The target is a bacterial DUF4332 domain-containing protein.

Target sequence: MGNGTTRKRVIKYTEVKKKMATKKERTRSYPIKTIEGINKVHAGKLARVDIKTTGALLKHSITRRDREELAKKAGISKKLILEWANLSDLLRIKGVGEEYSDMLEEVGVDTVKELKMRNVGNLHPAIKNYCDKSRLVRKAPSQKQVASWITQAKVMKPMLKY

Starting nanobody, numbered sequentially like the target: QVQLQESGGGLVQAGGSLRLSCAASGRLFSVKAMGWFRQAPGKEREFVAAIRIVGGITYDADSVKGRFAISRDNAKNTVYLQMNSLKPEDTAVYYCAAKATRVDEFGEEDMNYWGQGTQVTVSS

Predicted structure:
């Protein structure tokens, strides 16, 4: 019984790491409103401090001090800045969009740094259990997809500091 | 992109009970909590109760503790407010609200979606 797509591929981790390394120089970035918790008022406040993308938010939120300063300048709580920075970090992973980044946070994976330390054998069952109980995610990711996310995380530059 | 539809409002005698329902539809994957606010005539809208979608933790305003209970039907994406021992001062328009953030703060500015409201009138 497979839990992946009908097209199964055997992808060696070495080949994935090499491919990810050649694309590492670009951080995936999306319009700031990709994060649904960022409403129109929040987006306006962020725009006034020149933050219009998830990549920009992440870059201005690296350290605790960065987040405190951004919170003061934008008039947004530092708890919200951290939450959105965490989501922006996860959105750097190919195959992880808004839905899957929210899912990852709900199973205790807040950042790329944390994801790279996880074991697929333990993480995928936790994700499956969450998806089965919550029914909020349209399709649970396969074990191969989760393994790919972990492999990507292992070669990515860590950004957030706590 | 989340719609909230309240139902169950109406007229009830003091001491009575009423159950409000709020059905959520649309792109629900980001909704982290749902809840209820109310606004009496001439007053600011105030928080009543909320429930987290995952884990089911509930939050109640002090003014309604012991009388109101919030709950959720996981299968139908519907939250309920059971209102018991109703008093004339509970008369208000009750609004369903939803938030798409994980922060445990429930002010008006922390909500992302609102319903249109349902009137509850408690007569003496």
């Amino acid at each position: 019984m497979g839990n992946g797509t009908t097209r199964k591929r055997v992808i060696k981790y070495t080949e994935v790491k090499k491919k990810m390394a050649t694309k590492k120089e670009r951080t995936r970035s999306y319009p700031i409103k990709t994060i649904e918790g960022i409403n129109k008022v929040h987006a306006g406040k962020l725009a006034r401090v020149d933050i219009k993308t998830t990549g920009a938010l992440l870059k201005h939120s690296i350290t605790r001090r960065d987040r405190e300063e951004l919170a003061k300048k934008a008039g947004i709580s530092k708890k919200l800045i951290l939450e959105w920075a965490n989501l922006s970090d996860l959105l750097r992973i190919k195959g992880v969009g808004e839905e899957y980044s929210d899912m990852l946070e709900e199973v205790g994976v807040d950042t790329v740094k944390e994801l790279k330390m996880r074991n697929v054998g333990n993480l995928h069952p936790a994700i499956k259990n969450y998806c089965d109980k919550s029914r909020l995610v349209r399709k649970a990711p396969s074990q191969k997809q989760v393994a790919s996310w972990i492999t990507q995380a292992k070669v990515m530059k860590p950004m957030l500091k706590y | 992109q989340v719609q909230l539809q309240e139902s169950g409002g109406g007229l009830v005698q003091a001491g009575g009970s009423l159950r409000l329902s709020c059905a959520a539809s649309g792109r629900l994957f980001s909704v982290k909590a749902m809840g209820w606010f109310r606004q009496a005539p001439g007053k600011e809208r105030e928080f009543v109760a909320a429930i987290r979608i995952v884990g089911g933790i509930t939050y109640d305003a002090d003014s309604v503790k012991g009388r109101f209970a919030i709950s959720r039907d996981n299968a139908k994406n519907t939250v309920y407010l059971q209102m018991n021992s109703l008093k004339p001062e509970d008369t208000a328009v009750y609004y369903c609200a939803a938030k798409a953030t994980r922060v445990d703060e429930f002010g008006e500015e922390d909500m992302n979606y609102w319903g249109q409201g349902t009137q509850v009138t408690v007569s003496s």

Nothing here was measured: all structures and effects on binding are computed predictions.

## Variant 1: A100→T

A100, in the binder's CDR3, rested against target E36. Threonine there gave a large predicted loss. The complex could not be modelled reliably, so I can only suspect that a β-branched, polar side chain fitted this spot poorly.

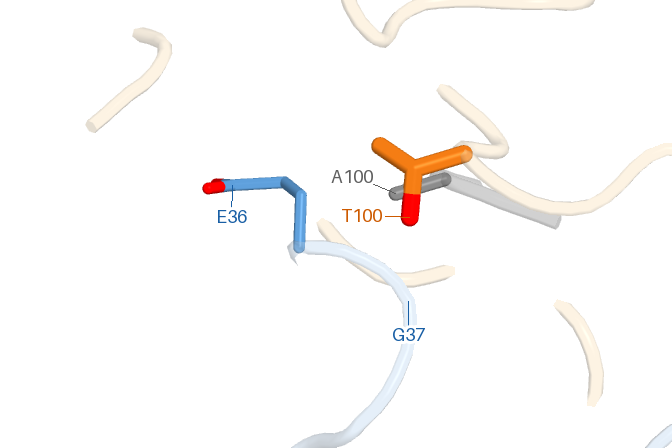
A100→T beside target E36 and G37, with the old side chain gray, the new one orange and target residues blue. These views use one predicted model apiece and draw its polar contacts as dashes; a bond that most other predictions lack is treated as absent in the text.

## Variant 2: N112→D

N112 in CDR3 hydrogen-bonded to the backbone of target G37. With aspartate, computed binding went down sharply, and no dependable pose emerged. Aspartate keeps the shape but cannot donate a hydrogen bond, and its charge may have been unwelcome near target E36.

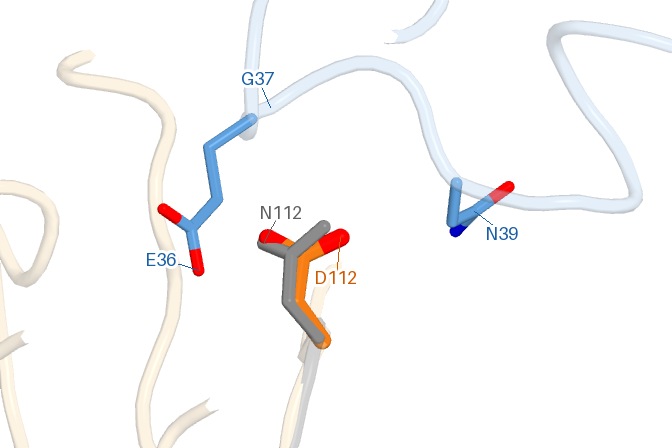
N112→D overlaid on the earlier pose, with target E36, G37 and N39.

## Variant 3: L28→D/S30→R

In CDR1, L28 grazed target L136, while S30 lay against target E36 and hydrogen-bonded to it. The variant was predicted to bind better and became the incumbent.

R30 formed salt bridges with target E36 and E98 and lay along E99 and L136. Binder R102 gained bridges to target E83 and D102, although binder F29 and V54 lost packing. D28 sat near the like charge of target E99, so arginine reaching into an acidic patch seems the likelier benefit, but neither mutation was tried alone.

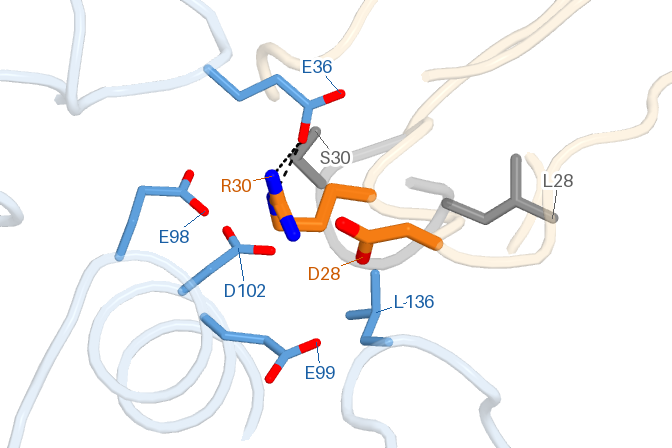
L28→D/S30→R with target E36, E98, E99, D102 and L136.

## Variant 4: D28→R/E109→K

D28 lay near target E99. E109 in CDR3 paired with target K45 and made backbone hydrogen bonds to N39 and H42. Reversing both charges was predicted to weaken binding greatly.

R28 only brushed target R135 and L136, and K109 kept just the N39 bond. Binder K32 and R102 also lost bridges. Placing lysine beside target K45 probably hurt, though the two mutations cannot be separated.

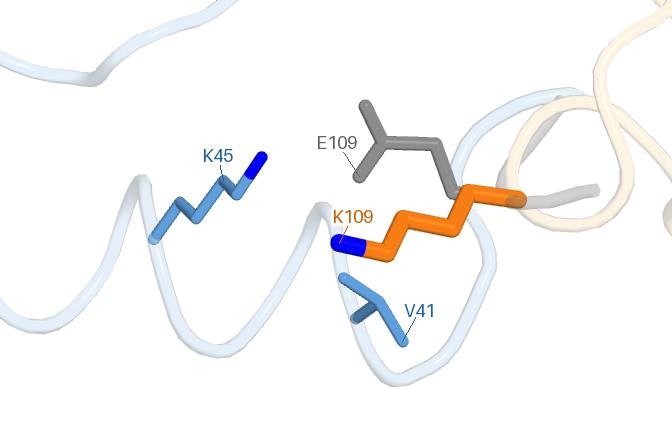
E109→K with target V41 and K45.

## Variant 5: E105→H/M111→H

In CDR3, binder E105 hydrogen-bonded to target S77, and the M111 backbone to target N39. Two histidines brought a large predicted loss. No trustworthy pose was available to explain it, but removing an acid near target K79 may have contributed.

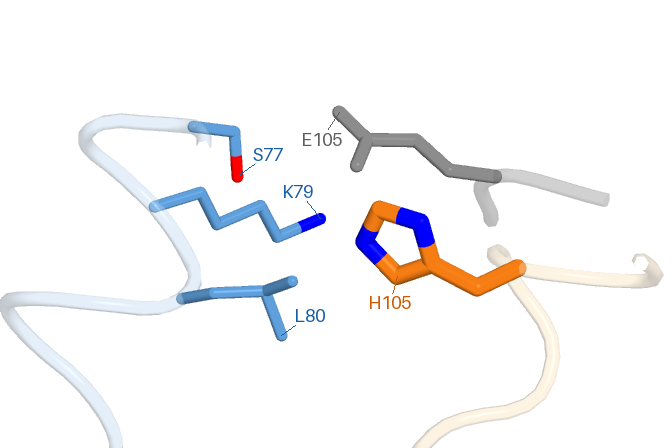
Binder E105→H with target S77, K79 and L80.

## Variant 6: R30→A/E105→Y

R30 bridged target E36 and E98, and binder E105 bonded to target S77. This pair was predicted to bind far worse than the incumbent. Its placement was uncertain, but alanine cannot form those bridges, and tyrosine may have added a cost of its own.

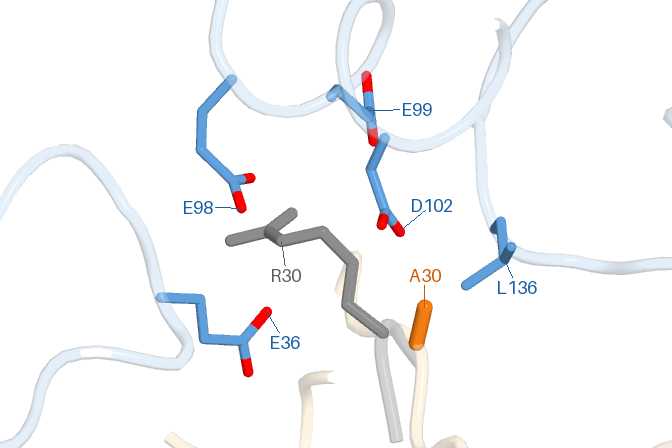
R30→A overlaid on the earlier pose, with target E36, E98, E99 and D102.

## Variant 7: N112→D

In the incumbent, N112 now bonded to the backbones of both target E36 and G37. Aspartate was again predicted to diminish binding severely, leaving the pose unresolved. The same result in two backgrounds suggests that this target loop needs a neutral hydrogen-bond donor.

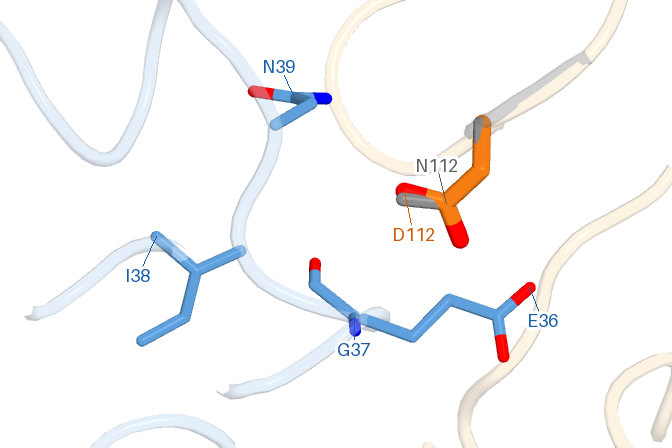
N112→D overlaid on the earlier pose, with target E36 through N39.

## Variant 8: T101→L

T101 in CDR3 nestled against target G37 and L80. Computed binding fell steeply with leucine. The model found no convincing arrangement, perhaps because the space between target loop and helix was too small for a longer side chain.

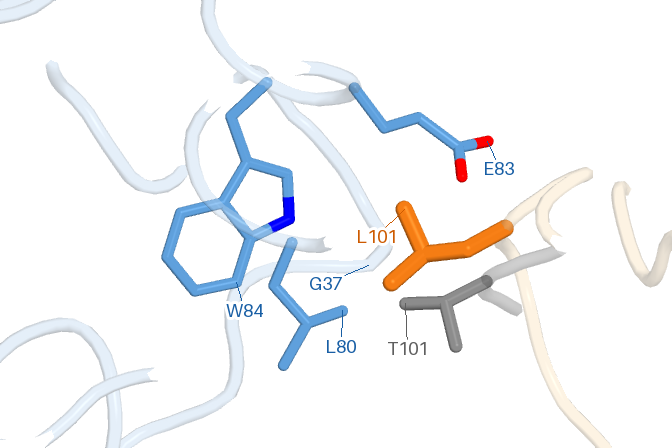
T101→L with target G37, L80, E83 and W84.

## Variant 9: K32→T

K32 in CDR1 formed salt bridges with target D102 and E106. The mutation gave a predicted loss. T32 made no lasting contact, and binder R102 lost its bridge to target E83. Threonine presumably lacked both the reach and the charge to engage these acids.

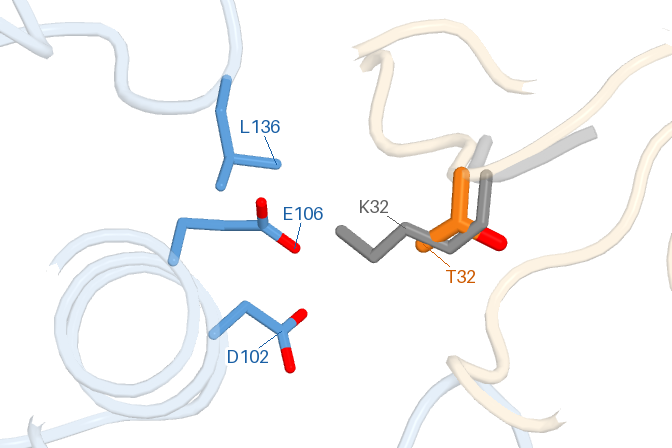
K32→T with target D102, E106 and L136.

## Variant 10: F29→Y/A100→L

F29 in CDR1 only skimmed target R135 and L136, and A100 rested on target E36. Together the mutations were predicted to boost binding, and both were carried forward.

Y29 hydrogen-bonded to target E99 and packed against L136 and R138, while L100 covered target G37 as well as E36. Binder R27 gained a bridge to target E36, and binder K32 lost its bridge to E106. Either mutation could explain the gain. Leucine's acceptance suggests that size alone was not threonine's problem at position 100.

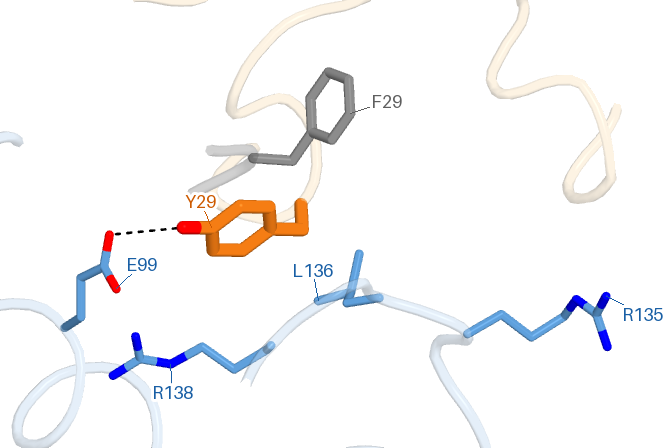
F29→Y with target E99, R135, L136 and R138.

## Variant 11: T101→R

T101 still sat against target G37 and L80. Arginine was predicted to bind far worse and could not be placed with confidence. Despite the acids nearby, it fared like leucine, which again points to limited room.

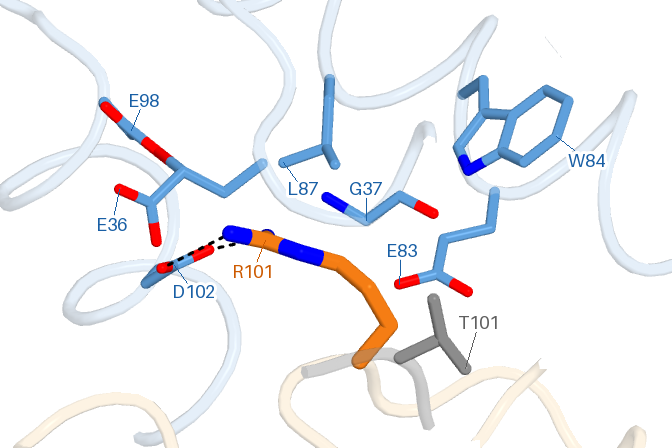
T101→R with target E36, G37, E83, W84 and D102.

## Variant 12: Y29→V/N112→L

Y29 bonded to target E99 and leaned on L136 and R138, while N112 held the backbone of target G37. A large predicted loss followed. The pose was unreliable, but neither new side chain can hydrogen-bond, so either could have been responsible.

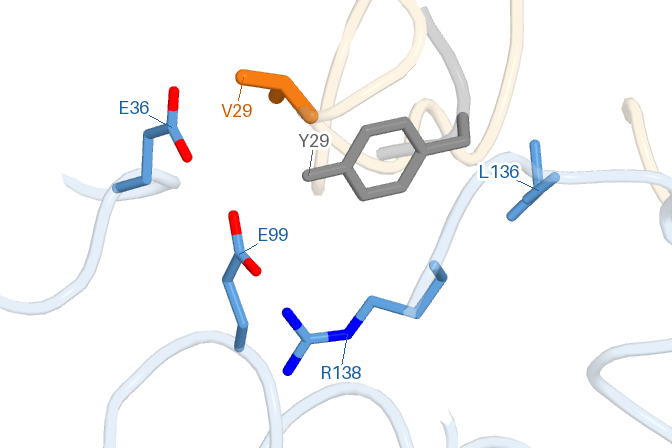
Y29→V overlaid on the earlier pose, with target E99, L136 and R138.

## Variant 13: R102→H

R102 in CDR3 bridged target E83, D102 and E106. Computed binding went down with histidine. H102 kept the backbone bond to target E83 and hydrogen-bonded to target E105 and E106, while binder Y29 and R30 lost contact with target E99. A shorter, mostly neutral ring was probably a poor substitute for arginine among so many acids.

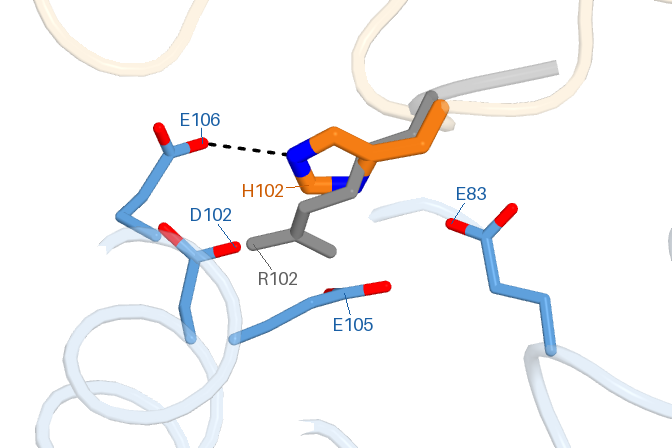
R102→H with target E83, D102, E105 and E106.

## Variant 14: R30→G/R102→L

R30 paired with target E36, E98 and D102, and binder R102 with target E83, D102 and E106. Replacing both was predicted to weaken binding greatly.

G30 scarcely reached target R135 and L136. L102 retained the backbone bond and packed against target E105 and E106. Binder R27 picked up target E98, but this apparently could not make up for the missing charges.

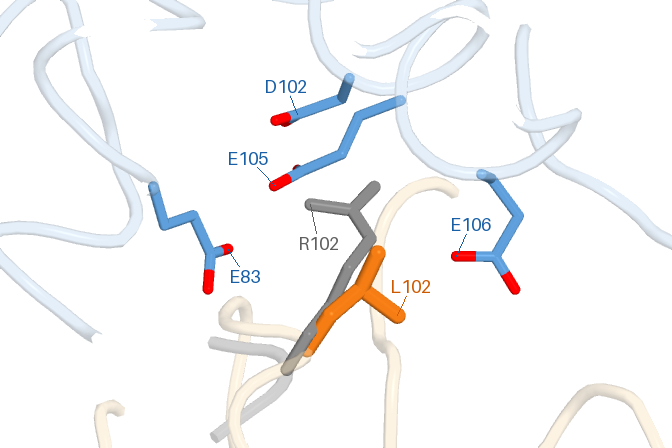
R102→L with target E83, D102, E105 and E106.

## Variant 15: D110→Q

Binder D110 in CDR3 made only glancing contact with target H42 and L80. Glutamine gave a predicted gain, making this the incumbent. Q110 touched the same residues just as lightly, and binder E109 gained packing against target V41. The contacts hardly explain the result, though shedding a negative charge may help against a largely acidic site.

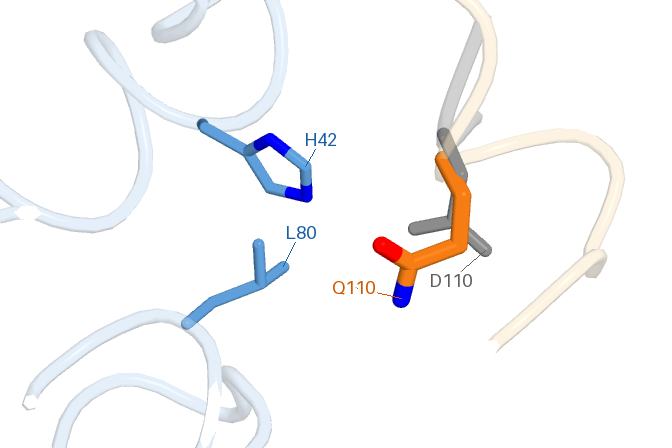
Binder D110→Q with target H42 and L80.

## Variant 16: R30→N

R30 still bridged target E36, E98 and D102. With asparagine, computed binding dropped sharply. N30 managed only a hydrogen bond to target E36, and binder R102 traded its bridge to target E83 for one to target E105. This single mutation is the clearest evidence that position 30 favors a long, positive side chain.

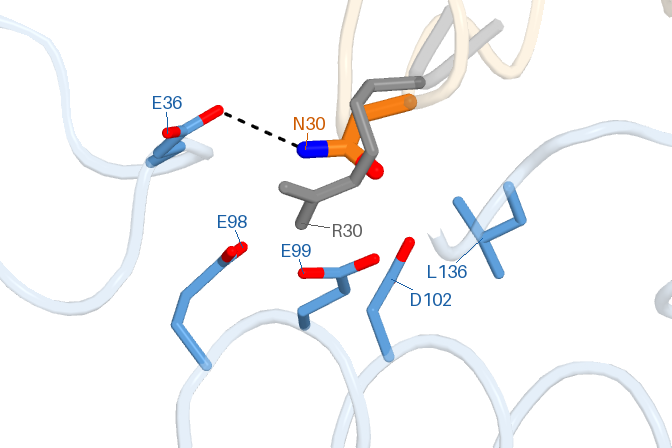
R30→N with target E36, E98, E99 and D102.

## Variant 17: R30→S/D104→T

R30 held the same acidic cluster, whereas D104 in CDR3 had no persistent target contact. The variant was predicted to bind far worse, with no well-defined pose. Losing arginine is the likely cause given the asparagine result, although an effect of T104 cannot be excluded.

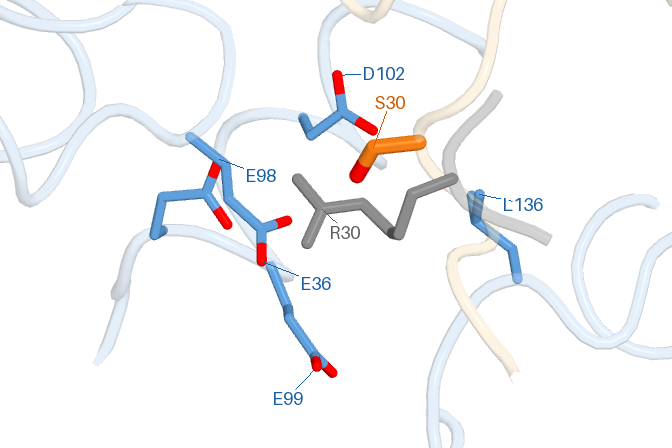
R30→S overlaid on the earlier pose, with target E36, E98, E99 and D102.

## Variant 18: T101→S

T101 was tucked against target G37 and L80. Trimming it to serine was predicted to diminish binding. S101 merely brushed target L80 and E83, and neighboring binder R102 and V103 lost contacts with E83. Threonine's methyl group probably filled a small space that leucine and arginine overfilled.

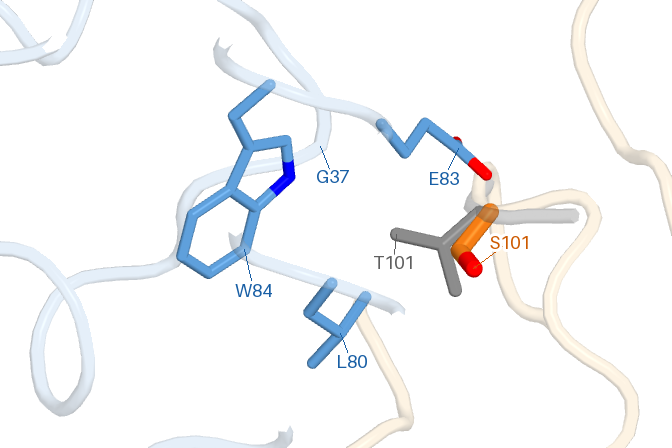
T101→S with target G37, L80, E83 and W84.

## The final design

Variant 15 was the best overall. It carried L28→D/F29→Y/S30→R/A100→L/D110→Q and was predicted to bind far better than the start, with a confidently modelled interface.

Final sequence: QVQLQESGGGLVQAGGSLRLSCAASGRDYRVKAMGWFRQAPGKEREFVAAIRIVGGITYDADSVKGRFAISRDNAKNTVYLQMNSLKPEDTAVYYCAAKLTRVDEFGEEQMNYWGQGTQVTVSS

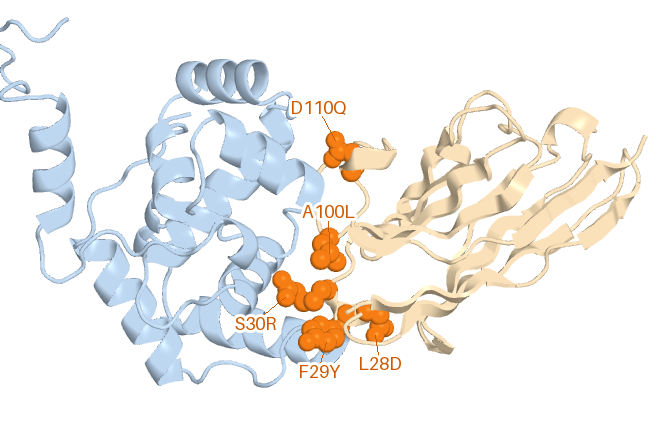
The final complex, with the target pale blue, the binder pale orange and side chains that differ from the start as orange spheres.

## What this target wants

The predictions favor long, positive side chains facing the target's acids. Binder R30 engages target E36, E98 and D102, and binder R102 engages target E83, D102 and E106, with support from binder R27 and K32. Near the target's lysines the preference appears to reverse: binder E109 pairs with K45, and binder E105 lies against K79, although both were changed only in double mutants.

Around the target's E36–N39 loop, fit and hydrogen bonding seem to matter most. The models favor threonine at binder position 101 and a neutral amide at 112, alongside backbone bonds from 109 and 111. Tyrosine at 29 and leucine at 100 were favored as a pair, though the final model showed Y29 against target R135 and L136 without its bond to E99. Glutamine was preferred to aspartate at binder position 110.

The predictions argue against shortening or neutralizing binder R30, K32 or R102, making position 101 larger or smaller, and putting an acid at 112.